# Antibody Fv swaps against archaeal ribosomal protein L18e

A lysine in a surface loop of the archaeal 50S ribosomal protein L18e sat where both chains of an antibody Fv converged. The Fv's heavy chain (HC) and light chain (LC) are each numbered sequentially, not by an antibody scheme.

Target sequence: MEKMKHGPENIQTLKLVTKLNKKKGLWRRVSEILCASRRRRPEMNVGRLARVTKAGDIAVLPGKLLSGGEIGHAVTIGCMGASAAAKKKVEAAKGKVVALAVLFEKHADGKGVRLLK

Starting design: VH: DVQLQESGPSLVKPSQTLSLTCSVTGDSITTDFWSWIRKFPGNRLEYMGYVSVSGTTTYNPSLKSRISITRDTSKNQYYLDLNSVTTEDTATYYCANTRGEYWGQGTLVTVSA VL: DIVLTQSPATLSVTPGNSVSLSCRASQSVGAQLHWYQQKSHESPRLLIKFANRRASGIPSRFSGSGSGTDFTLSINSVETEDFGMYFCQQLKSSSETFGGGTKLEIK

Predicted complex (target, then binder):
Amino acid sequence: MEKMKHGPENIQTLKLVTKLNKKKGLWRRVSEILCASRRRRPEMNVGRLARVTKAGDIAVLPGKLLSGGEIGHAVTIGCMGASAAAKKKVEAAKGKVVALAVLFEKHADGKGVRLLK
Amino acid sequence: DVQLQESGPSLVKPSQTLSLTCSVTGDSITTDFWSWIRKFPGNRLEYMGYVSVSGTTTYNPSLKSRISITRDTSKNQYYLDLNSVTTEDTATYYCANTRGEYWGQGTLVTVSA
Amino acid sequence: DIVLTQSPATLSVTPGNSVSLSCRASQSVGAQLHWYQQKSHESPRLLIKFANRRASGIPSRFSGSGSGTDFTLSINSVETEDFGMYFCQQLKSSSETFGGGTKLEIK
Repeated sequence: MEKMKHGPENIQTLKLVTKLNKKKGLWRRVSEILCASRRRRPEMNVGRLARVTKAGDIAVLPGKLLSGGEIGHAVTIGCMGASAAAKKKVEAAKGKVVALAVLFEKHADGKGVRLLK
Repeated sequence: DVQLQESGPSLVKPSQTLSLTCSVTGDSITTDFWSWIRKFPGNRLEYMGYVSVSGTTTYNPSLKSRISITRDTSKNQYYLDLNSVTTEDTATYYCANTRGEYWGQGTLVTVSA
Repeated sequence: DIVLTQSPATLSVTPGNSVSLSCRASQSVGAQLHWYQQKSHESPRLLIKFANRRASGIPSRFSGSGSGTDFTLSINSVETEDFGMYFCQQLKSSSETFGGGTKLEIK
């Protein structure tokens, strides 16, 4: 698959990966996933997010959140992207979908953050 | 860090609209859910409503015909309008993020003729 | 609306002793329950989020437990700074509600 990109997201992704790669543990592993092929980046439906998380969890998905299924508890999730429907479902359960960079800024030590694949 | 400050009148006459402002500093209001809560004499707390990250509002059904919560992202403020107030709306009004991590100091609003 | 019933209404305790405060919901809220402390002339302070997770900066003598309809806030070795009002809040429904509160006072 051709991976030609233009626009600020390419540069912002490179800046993010550089910052994450300087960390140990969780954020280092996130950096490794993002540096691999985009095809290897995980995709996760909201329904699976619900099954693998508990209320109040903080999670990072180094890929895309998709709208399939339902979630009934609050989760804060940082991801590379999310469909509008996925965001609505997470917000309806009083969770938050944030950009992965935003989650990193608030949780740079990685404590209490779960890596989802 | 994140700080919230309520502002507005301390005295409002019956049948008028109570209008309050919450000023938020230290974070953008577009990244969280923001609520209004009030405490009546006698220490009873009442959730009034919130505005979500996406700008969608949800209100306490007991207030739904009288309440409006709006925000101005350029000023980093959000607002409460409560119409047709009575003396039973006398309370201390708080702004807070919905998860309760940050609260304003509260402002006492008295409704009296 | 989901009604939260807190008991006891008032709890008198000597500093150094431990206490438990109860919050009972009229229908299940899962783990979507928070605990707050409010001292005189202060804003509420989040103690426990999502039933059992201490909020940032909260001493380890505070802990929460329970799920569904029955929840407990425990304070081990109460200190003089702990006296005040304690409220539970459910966030499960769109019409969030608070309990009536428990006043913790010095014996």

Every structure here, and every gain or loss, was a computational estimate rather than a measurement.

That lysine, target Lys94, lay against HC Phe33 and Tyr50 and formed a salt bridge with LC Glu96. The HC also reached target Glu91, Lys96 and Lys106, while the LC covered the target loop from Ala55 to Asp57. Each candidate was built on, and compared with, the best design so far, called the working design.

## HC T98L and LC S95N

With HC T98L and LC S95N, the modelled interface improved. HC Thr98 in CDR-H3 had made no lasting contact, whereas leucine rested against target Lys94, whose long hydrocarbon stem suits a nonpolar neighbor. LC position 95 in CDR-L3 had no stable contact as either serine or asparagine. The leucine was the likelier contributor, but neither swap was tested alone. Both entered the working design.

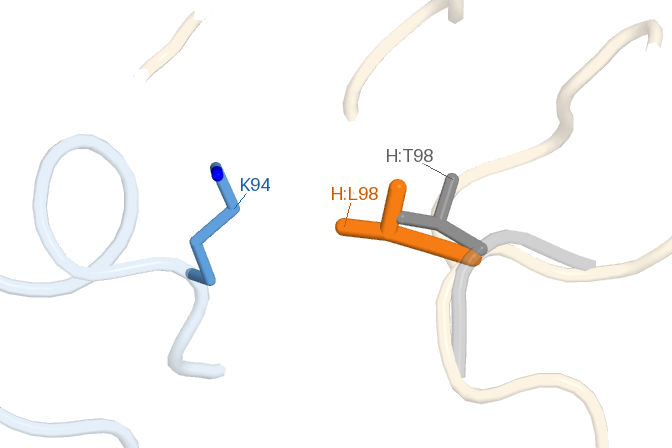
HC T98L beside target Lys94, with the old side chain in gray, the new one in orange and target residues in blue. Throughout, dashed lines are the polar contacts of just the one model drawn; the text follows the consensus of the predictions, so the two can differ.

## HC S54R

HC S54R was predicted to be harmful. Ser54 in CDR-H2 had hydrogen-bonded to target Glu91 through both backbone and side chain. Arginine replaced this with a salt bridge and packing, but brought its positive charge near target Lys88. HC Val53 gained contact with Glu91, while HC Ser52 lost its hydrogen bond to it. The salt bridge apparently could not repay the disturbed hydrogen bonding, and Ser54 stayed.

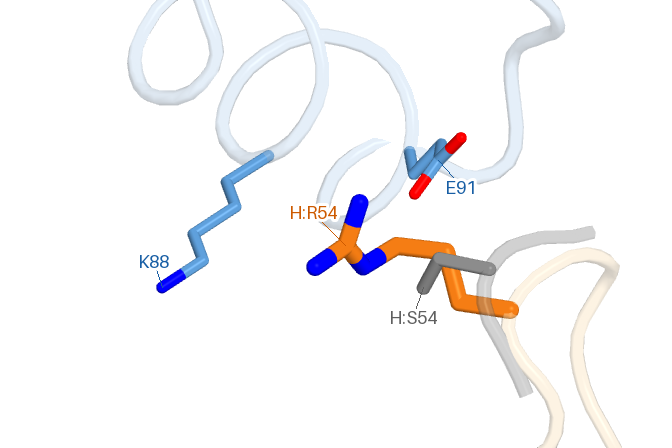
HC S54R with target Lys88 and Glu91.

## HC F33S

The calculation favored HC F33S. Phe33 in CDR-H1 had lain across target Glu91, Lys94, Gly95 and Lys96, and serine kept no consistent contact at all. New packing appeared elsewhere: HC Thr31 with target Val102, HC Ser52 with Glu91, and LC Gln32 with target His73. Removing the ring may have let the surrounding loops settle closer. Ser33 was carried forward.

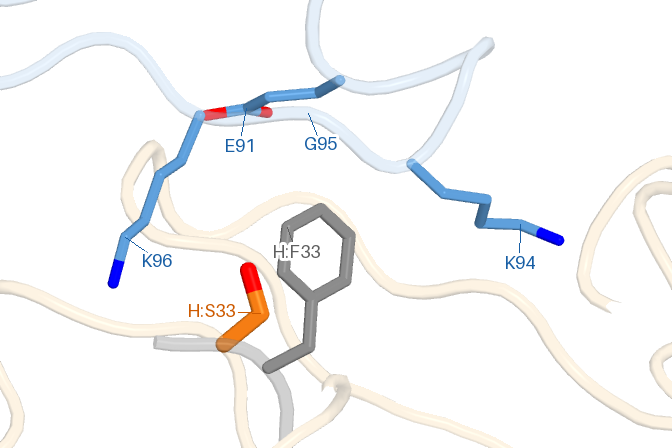
HC F33S with target Glu91, Lys94, Gly95 and Lys96.

## HC V53I and HC L98T

Combining HC V53I with HC L98T made the modelled interface deteriorate sharply. Val53 in CDR-H2 had leaned on target Lys96, and Leu98 on Lys94. The candidate could not be placed reliably, so it had no contacts to interpret. Isoleucine added bulk and threonine withdrew nonpolar surface, and either might have mattered. Neither was kept.

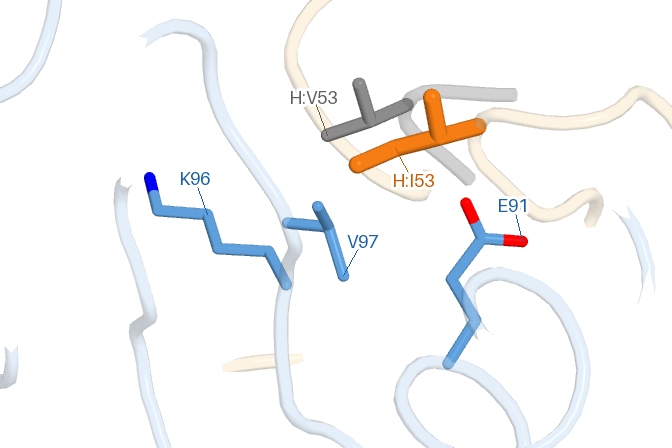
HC V53I with target Glu91, Lys96 and Val97.

## LC R53D

LC R53D was strongly disfavored by the calculation. Arg53 in CDR-L2 had formed a salt bridge with target Asp57, hydrogen-bonded to the Ala55 backbone and covered Gly56. No dependable binding mode emerged with aspartate, which would probably have set a negative charge near Asp57 and lacked arginine's reach and donor groups. Arginine remained.

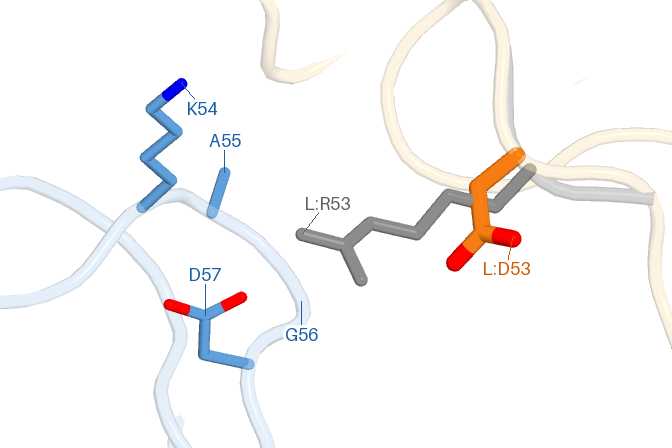
LC R53D, overlaid on the earlier design's pose, with target Lys54, Ala55, Gly56 and Asp57.

## HC T56R and LC Q32N

The pair HC T56R and LC Q32N was predicted to be harmful. Thr56 in CDR-H2 had only grazed target Lys88 and Glu91, whereas arginine lay against Lys88 and formed a salt bridge with Glu91. LC Gln32 in CDR-L1 had contacted target His73 and Ala74 and hydrogen-bonded to the backbones of Ala74 and Ala93. Asparagine, one carbon shorter, merely brushed the area, although LC Arg53 gained a bond to the target Gly56 backbone. Lost reach was a plausible cause, but the swaps were not separated, and both were dropped.

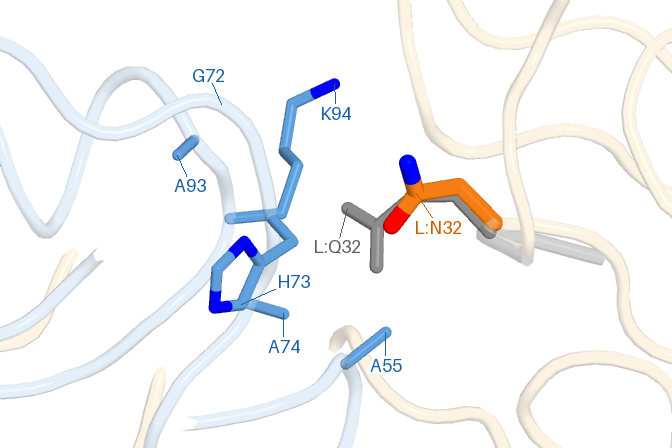
LC Q32N with target Ala55, Gly72, His73, Ala74, Ala93 and Lys94.

## HC D27Q

The modelled interface deteriorated markedly with HC D27Q. Asp27 in CDR-H1 had formed a salt bridge with Lys106 on a target helix, and neutral glutamine scarcely reached that lysine. With no other contact change noted, the loss of the charge pair was the simplest explanation. Asp27 was retained.

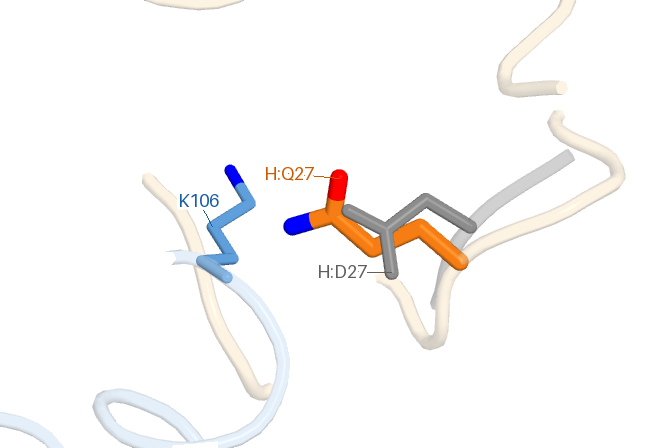
HC D27Q with target Lys106.

## HC D32N and HC V53Y

Together, HC D32N and HC V53Y were predicted to be very harmful. Asp32 in CDR-H1 had held target Lys96 in a salt bridge, which dwindled to a faint contact with asparagine. Tyr53 kept valine's contact with Lys96, added target Glu91 and hydrogen-bonded to the target Val97 backbone.

Other contacts shifted too. HC Arg99, for example, gained a hydrogen bond to target Thr76, while HC Thr31 left target Val102 and LC Glu96 lost its packing with Lys94. Either the missing charge or the larger ring could have been responsible, and the candidate was set aside.

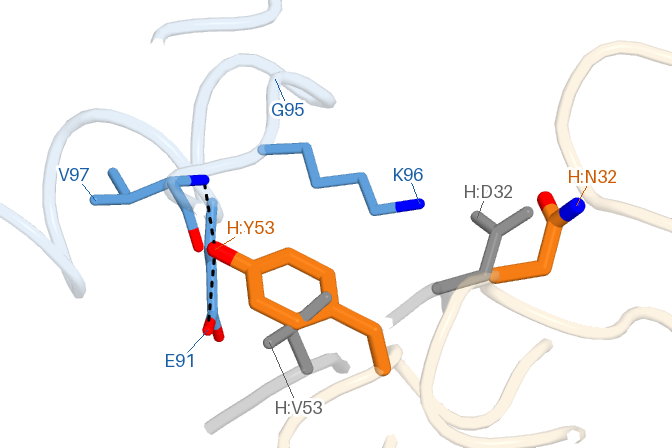
HC V53Y and HC D32N with target Glu91, Gly95, Lys96 and Val97.

## HC S54N

The calculation came out heavily against HC S54N. Serine's hydrogen bonding to target Glu91 gave way to a complex with no trustworthy arrangement. Asparagine can also donate hydrogen bonds, so this result, like the arginine one, suggested that serine's small size and geometry mattered. Ser54 stayed.

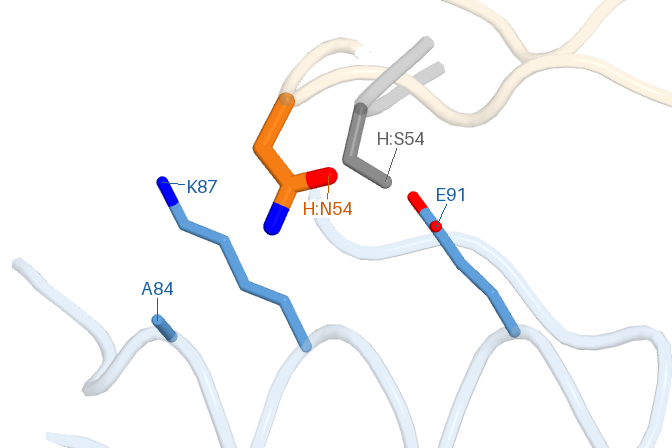
HC S54N with target Ala84, Lys87 and Glu91.

## HC S52N

HC S52N was disfavored by the calculation. Ser52 in CDR-H2 had nestled against target Glu91 and hydrogen-bonded to it, but asparagine hardly met it. HC Ser54 also lost its backbone bond to Glu91, while HC Arg99 gained a bond to target Thr76. The larger amide seemed to unsettle the loop around the glutamate, and it was not adopted.

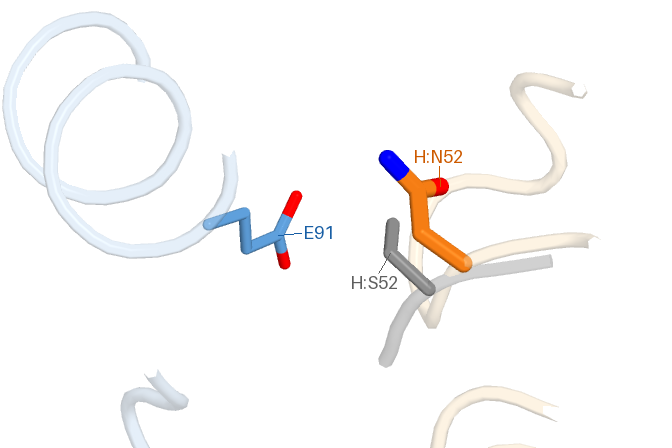
HC S52N with target Glu91.

## HC T31E and LC F50P

A steep deterioration of the modelled interface followed HC T31E with LC F50P. Glu31 in CDR-H1 preserved threonine's contact with target Val102 and added a backbone hydrogen bond to Lys96. LC Phe50 in CDR-L2 had spanned target Ala55, Gly56 and Ala74, but proline missed Ala74.

Despite some gains nearby, LC Gln32 lost its bond to the target Ala93 backbone, and LC Leu91 and Glu96 each gave up a contact with Lys94. Proline's smaller surface and restricted backbone may have shifted the LC, though the glutamate could not be excluded as a cause. Both swaps were discarded.

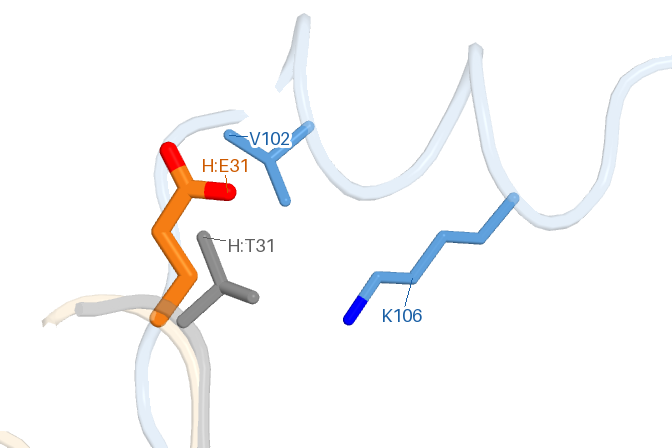
HC T31E with target Val102 and Lys106.

## HC S52G

HC S52G was predicted to be harmful. Glycine gave up serine's side-chain bond and packing with target Glu91, and bonded to it through the backbone instead, as did HC Val53. HC Arg99 gained a bond to target Thr76, but Val53 came away from Lys96 and LC Glu96 lost its packing with Lys94. Backbone bonds appeared to be an incomplete substitute for the hydroxyl, so serine stayed.

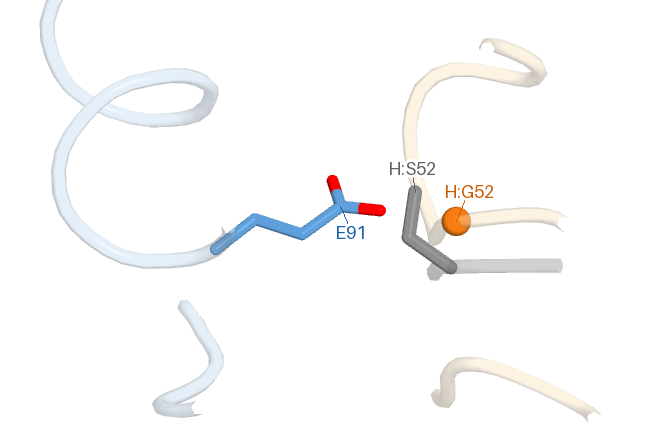
HC S52G with target Glu91.

## HC S52R

With HC S52R, the modelled interface deteriorated severely. Arginine might have paired with target Glu91 in place of serine's hydrogen bond, yet the calculation found no convincing placement for the Fv. Along with the asparagine and glycine results, this suggested that the position suited a side chain both small and able to donate a hydrogen bond. The working design was unchanged.

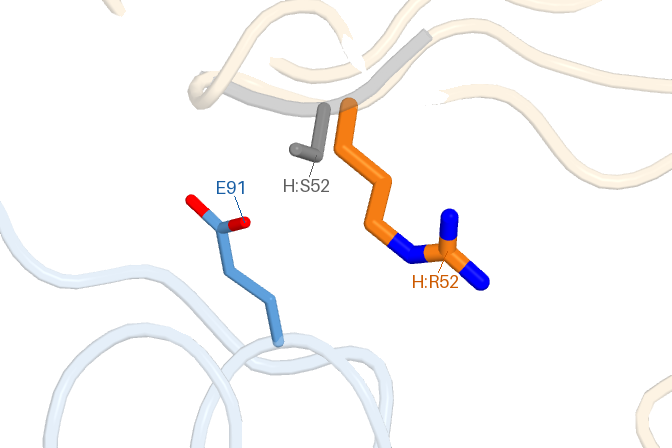
HC S52R with target Glu91.

## HC D32Q

The calculation strongly disfavored HC D32Q. The swap removed the carboxylate that had paired with target Lys96, and the resulting complex was too uncertain to read. Both neutral amides tried here had now appeared in much poorer candidates, this one without a second swap, which pointed to a need for the negative charge. Asp32 was kept.

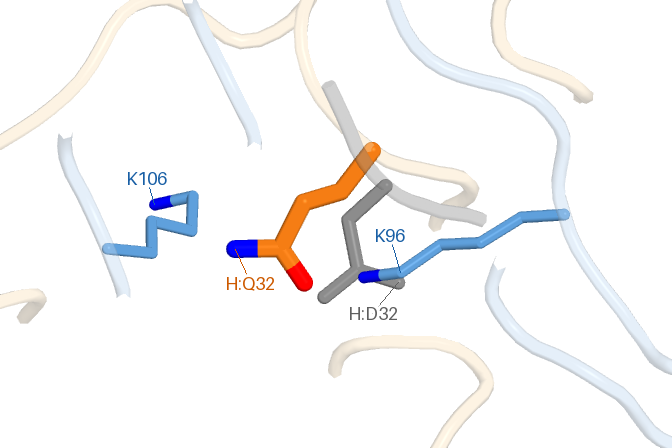
HC D32Q, superimposed on the earlier design's pose, with target Lys96 and Lys106.

## LC L91Y

LC L91Y was predicted to be highly harmful. Leu91 in CDR-L3 had hydrogen-bonded to target Lys94 through its backbone, and the tyrosine candidate had no reliable pose. Tyrosine has the same backbone groups, so the contacts did not explain the result, although its ring may have crowded the loop. Leucine remained.

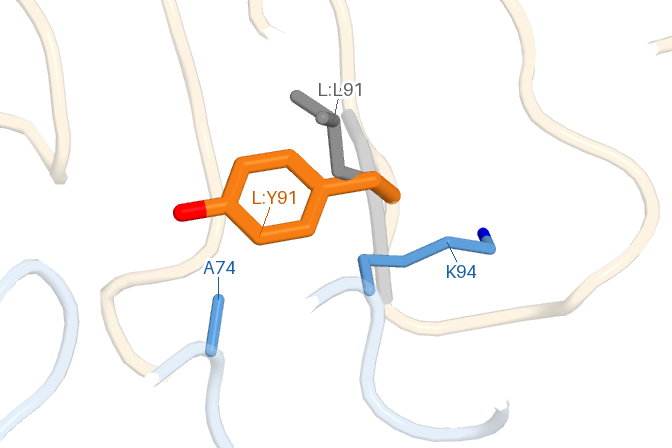
LC L91Y, placed on the earlier design's pose, with target Ala74 and Lys94.

## HC Y50V and LC F50M

Making HC Y50V and LC F50M together caused a large deterioration in the modelled interface. HC Tyr50 in CDR-H2 had flanked target Lys94, and LC Phe50 had covered target Ala55, Gly56 and Ala74. With both rings gone, the Fv could not be positioned with confidence. Short valine and flexible methionine may have been poor substitutes for flat surfaces, but their effects could not be separated. Neither was carried forward.

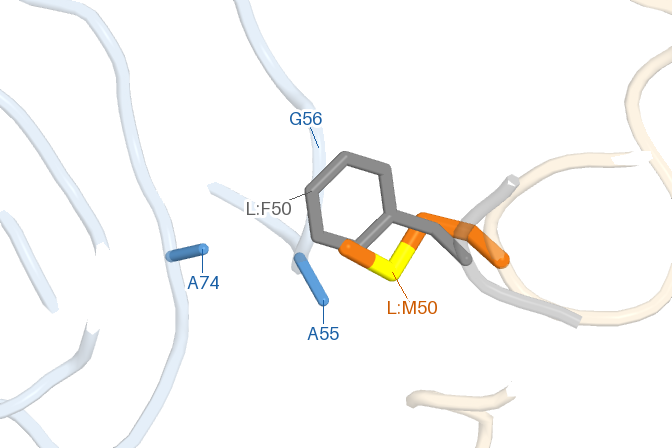
LC F50M with target Ala55, Gly56 and Ala74.

## HC R99W

HC R99W was predicted to be helpful. In the working design, Arg99 in CDR-H3 had only skimmed target Thr76. Tryptophan lay against target Gly56, Ala74, Val75 and Lys96 and hydrogen-bonded to the Lys94 backbone, while HC Thr31 gained a backbone bond to target Lys106. The indole probably suited this patch by offering a broad nonpolar face plus a donor, and it also removed a positive charge from a lysine-rich area. Trp99 joined the working design.

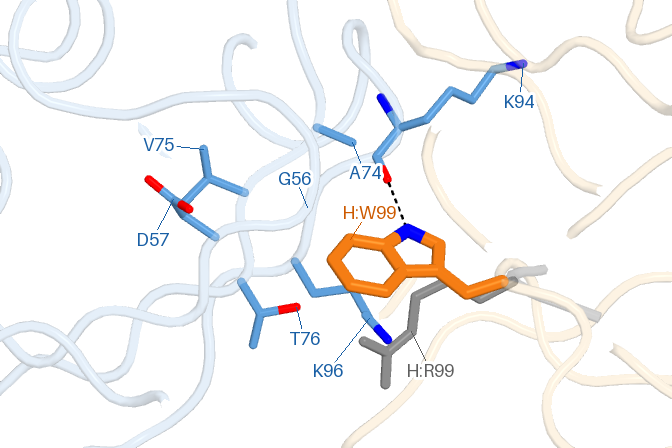
HC R99W with target Gly56, Asp57, Ala74, Val75, Thr76, Lys94 and Lys96.

## HC L98D and LC E96Y

HC L98D with LC E96Y was disfavored by the calculation. Asp98 traded leucine's contact with target Lys94 for packing and a salt bridge with Lys96. LC Tyr96 in CDR-L3 still lay against Lys94 but could not keep glutamate's salt bridge. HC Tyr50 also lost its contacts with Lys94 and the target Glu91 backbone, and HC Ser52 its packing with Glu91. Stripping partners from Lys94 seemed to cost more than the new charge pair returned, though neither swap was isolated. Both were dropped.

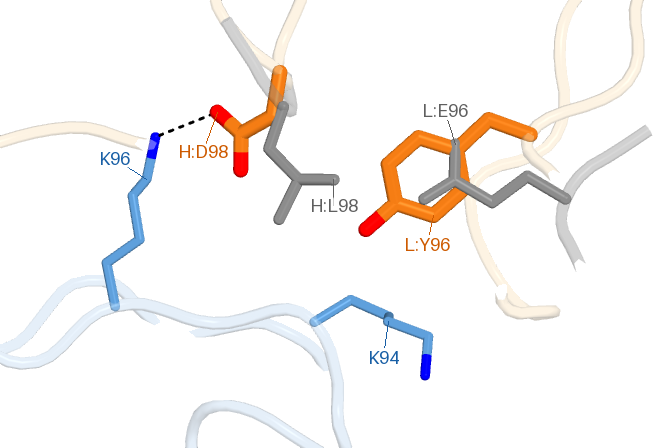
HC L98D and LC E96Y with target Lys94 and Lys96.

## The resulting design

The best design overall carried HC F33S, T98L and R99W with LC S95N. The calculation favored it over the start by a wide margin, and its predicted interface was confident.

Final design: VH: DVQLQESGPSLVKPSQTLSLTCSVTGDSITTDSWSWIRKFPGNRLEYMGYVSVSGTTTYNPSLKSRISITRDTSKNQYYLDLNSVTTEDTATYYCANLWGEYWGQGTLVTVSA VL: DIVLTQSPATLSVTPGNSVSLSCRASQSVGAQLHWYQQKSHESPRLLIKFANRRASGIPSRFSGSGSGTDFTLSINSVETEDFGMYFCQQLKSSNETFGGGTKLEIK

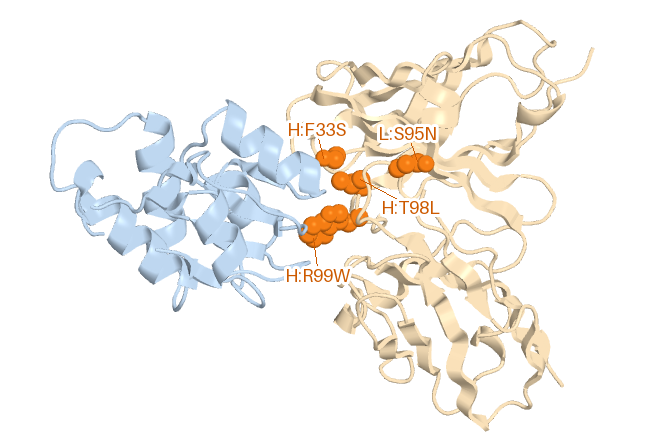
The whole final complex, with the target in pale blue, the binder in pale orange and side chains that differ from the start as orange spheres.

## What the predictions favored on L18e

The predictions favored enclosing target Lys94, with HC Tyr50 and Leu98 alongside it, LC Glu96 matching its charge, and hydrogen bonds involving the backbones of LC Leu91 and Ser93. They also favored opposite charges at the other charged points: HC Asp27 for target Lys106, HC Asp32 for target Lys96, and LC Arg53 for target Asp57.

Target Glu91 was best served by small hydroxyl side chains at HC 52 and 54. The patch around target Gly56 and Ala74 suited the aromatic faces of HC Trp99 and LC Phe50, with LC Gln32 reaching the Ala74 backbone, although only the tryptophan's value was isolated. At HC 33, small serine was preferred to phenylalanine.

The changes to avoid, by these calculations, were neutralizing or reversing the paired charges, replacing the CDR-H2 serines at 52 and 54, and putting tyrosine at LC 91. No candidate that added a salt bridge at the expense of existing hydrogen bonds or packing was favored.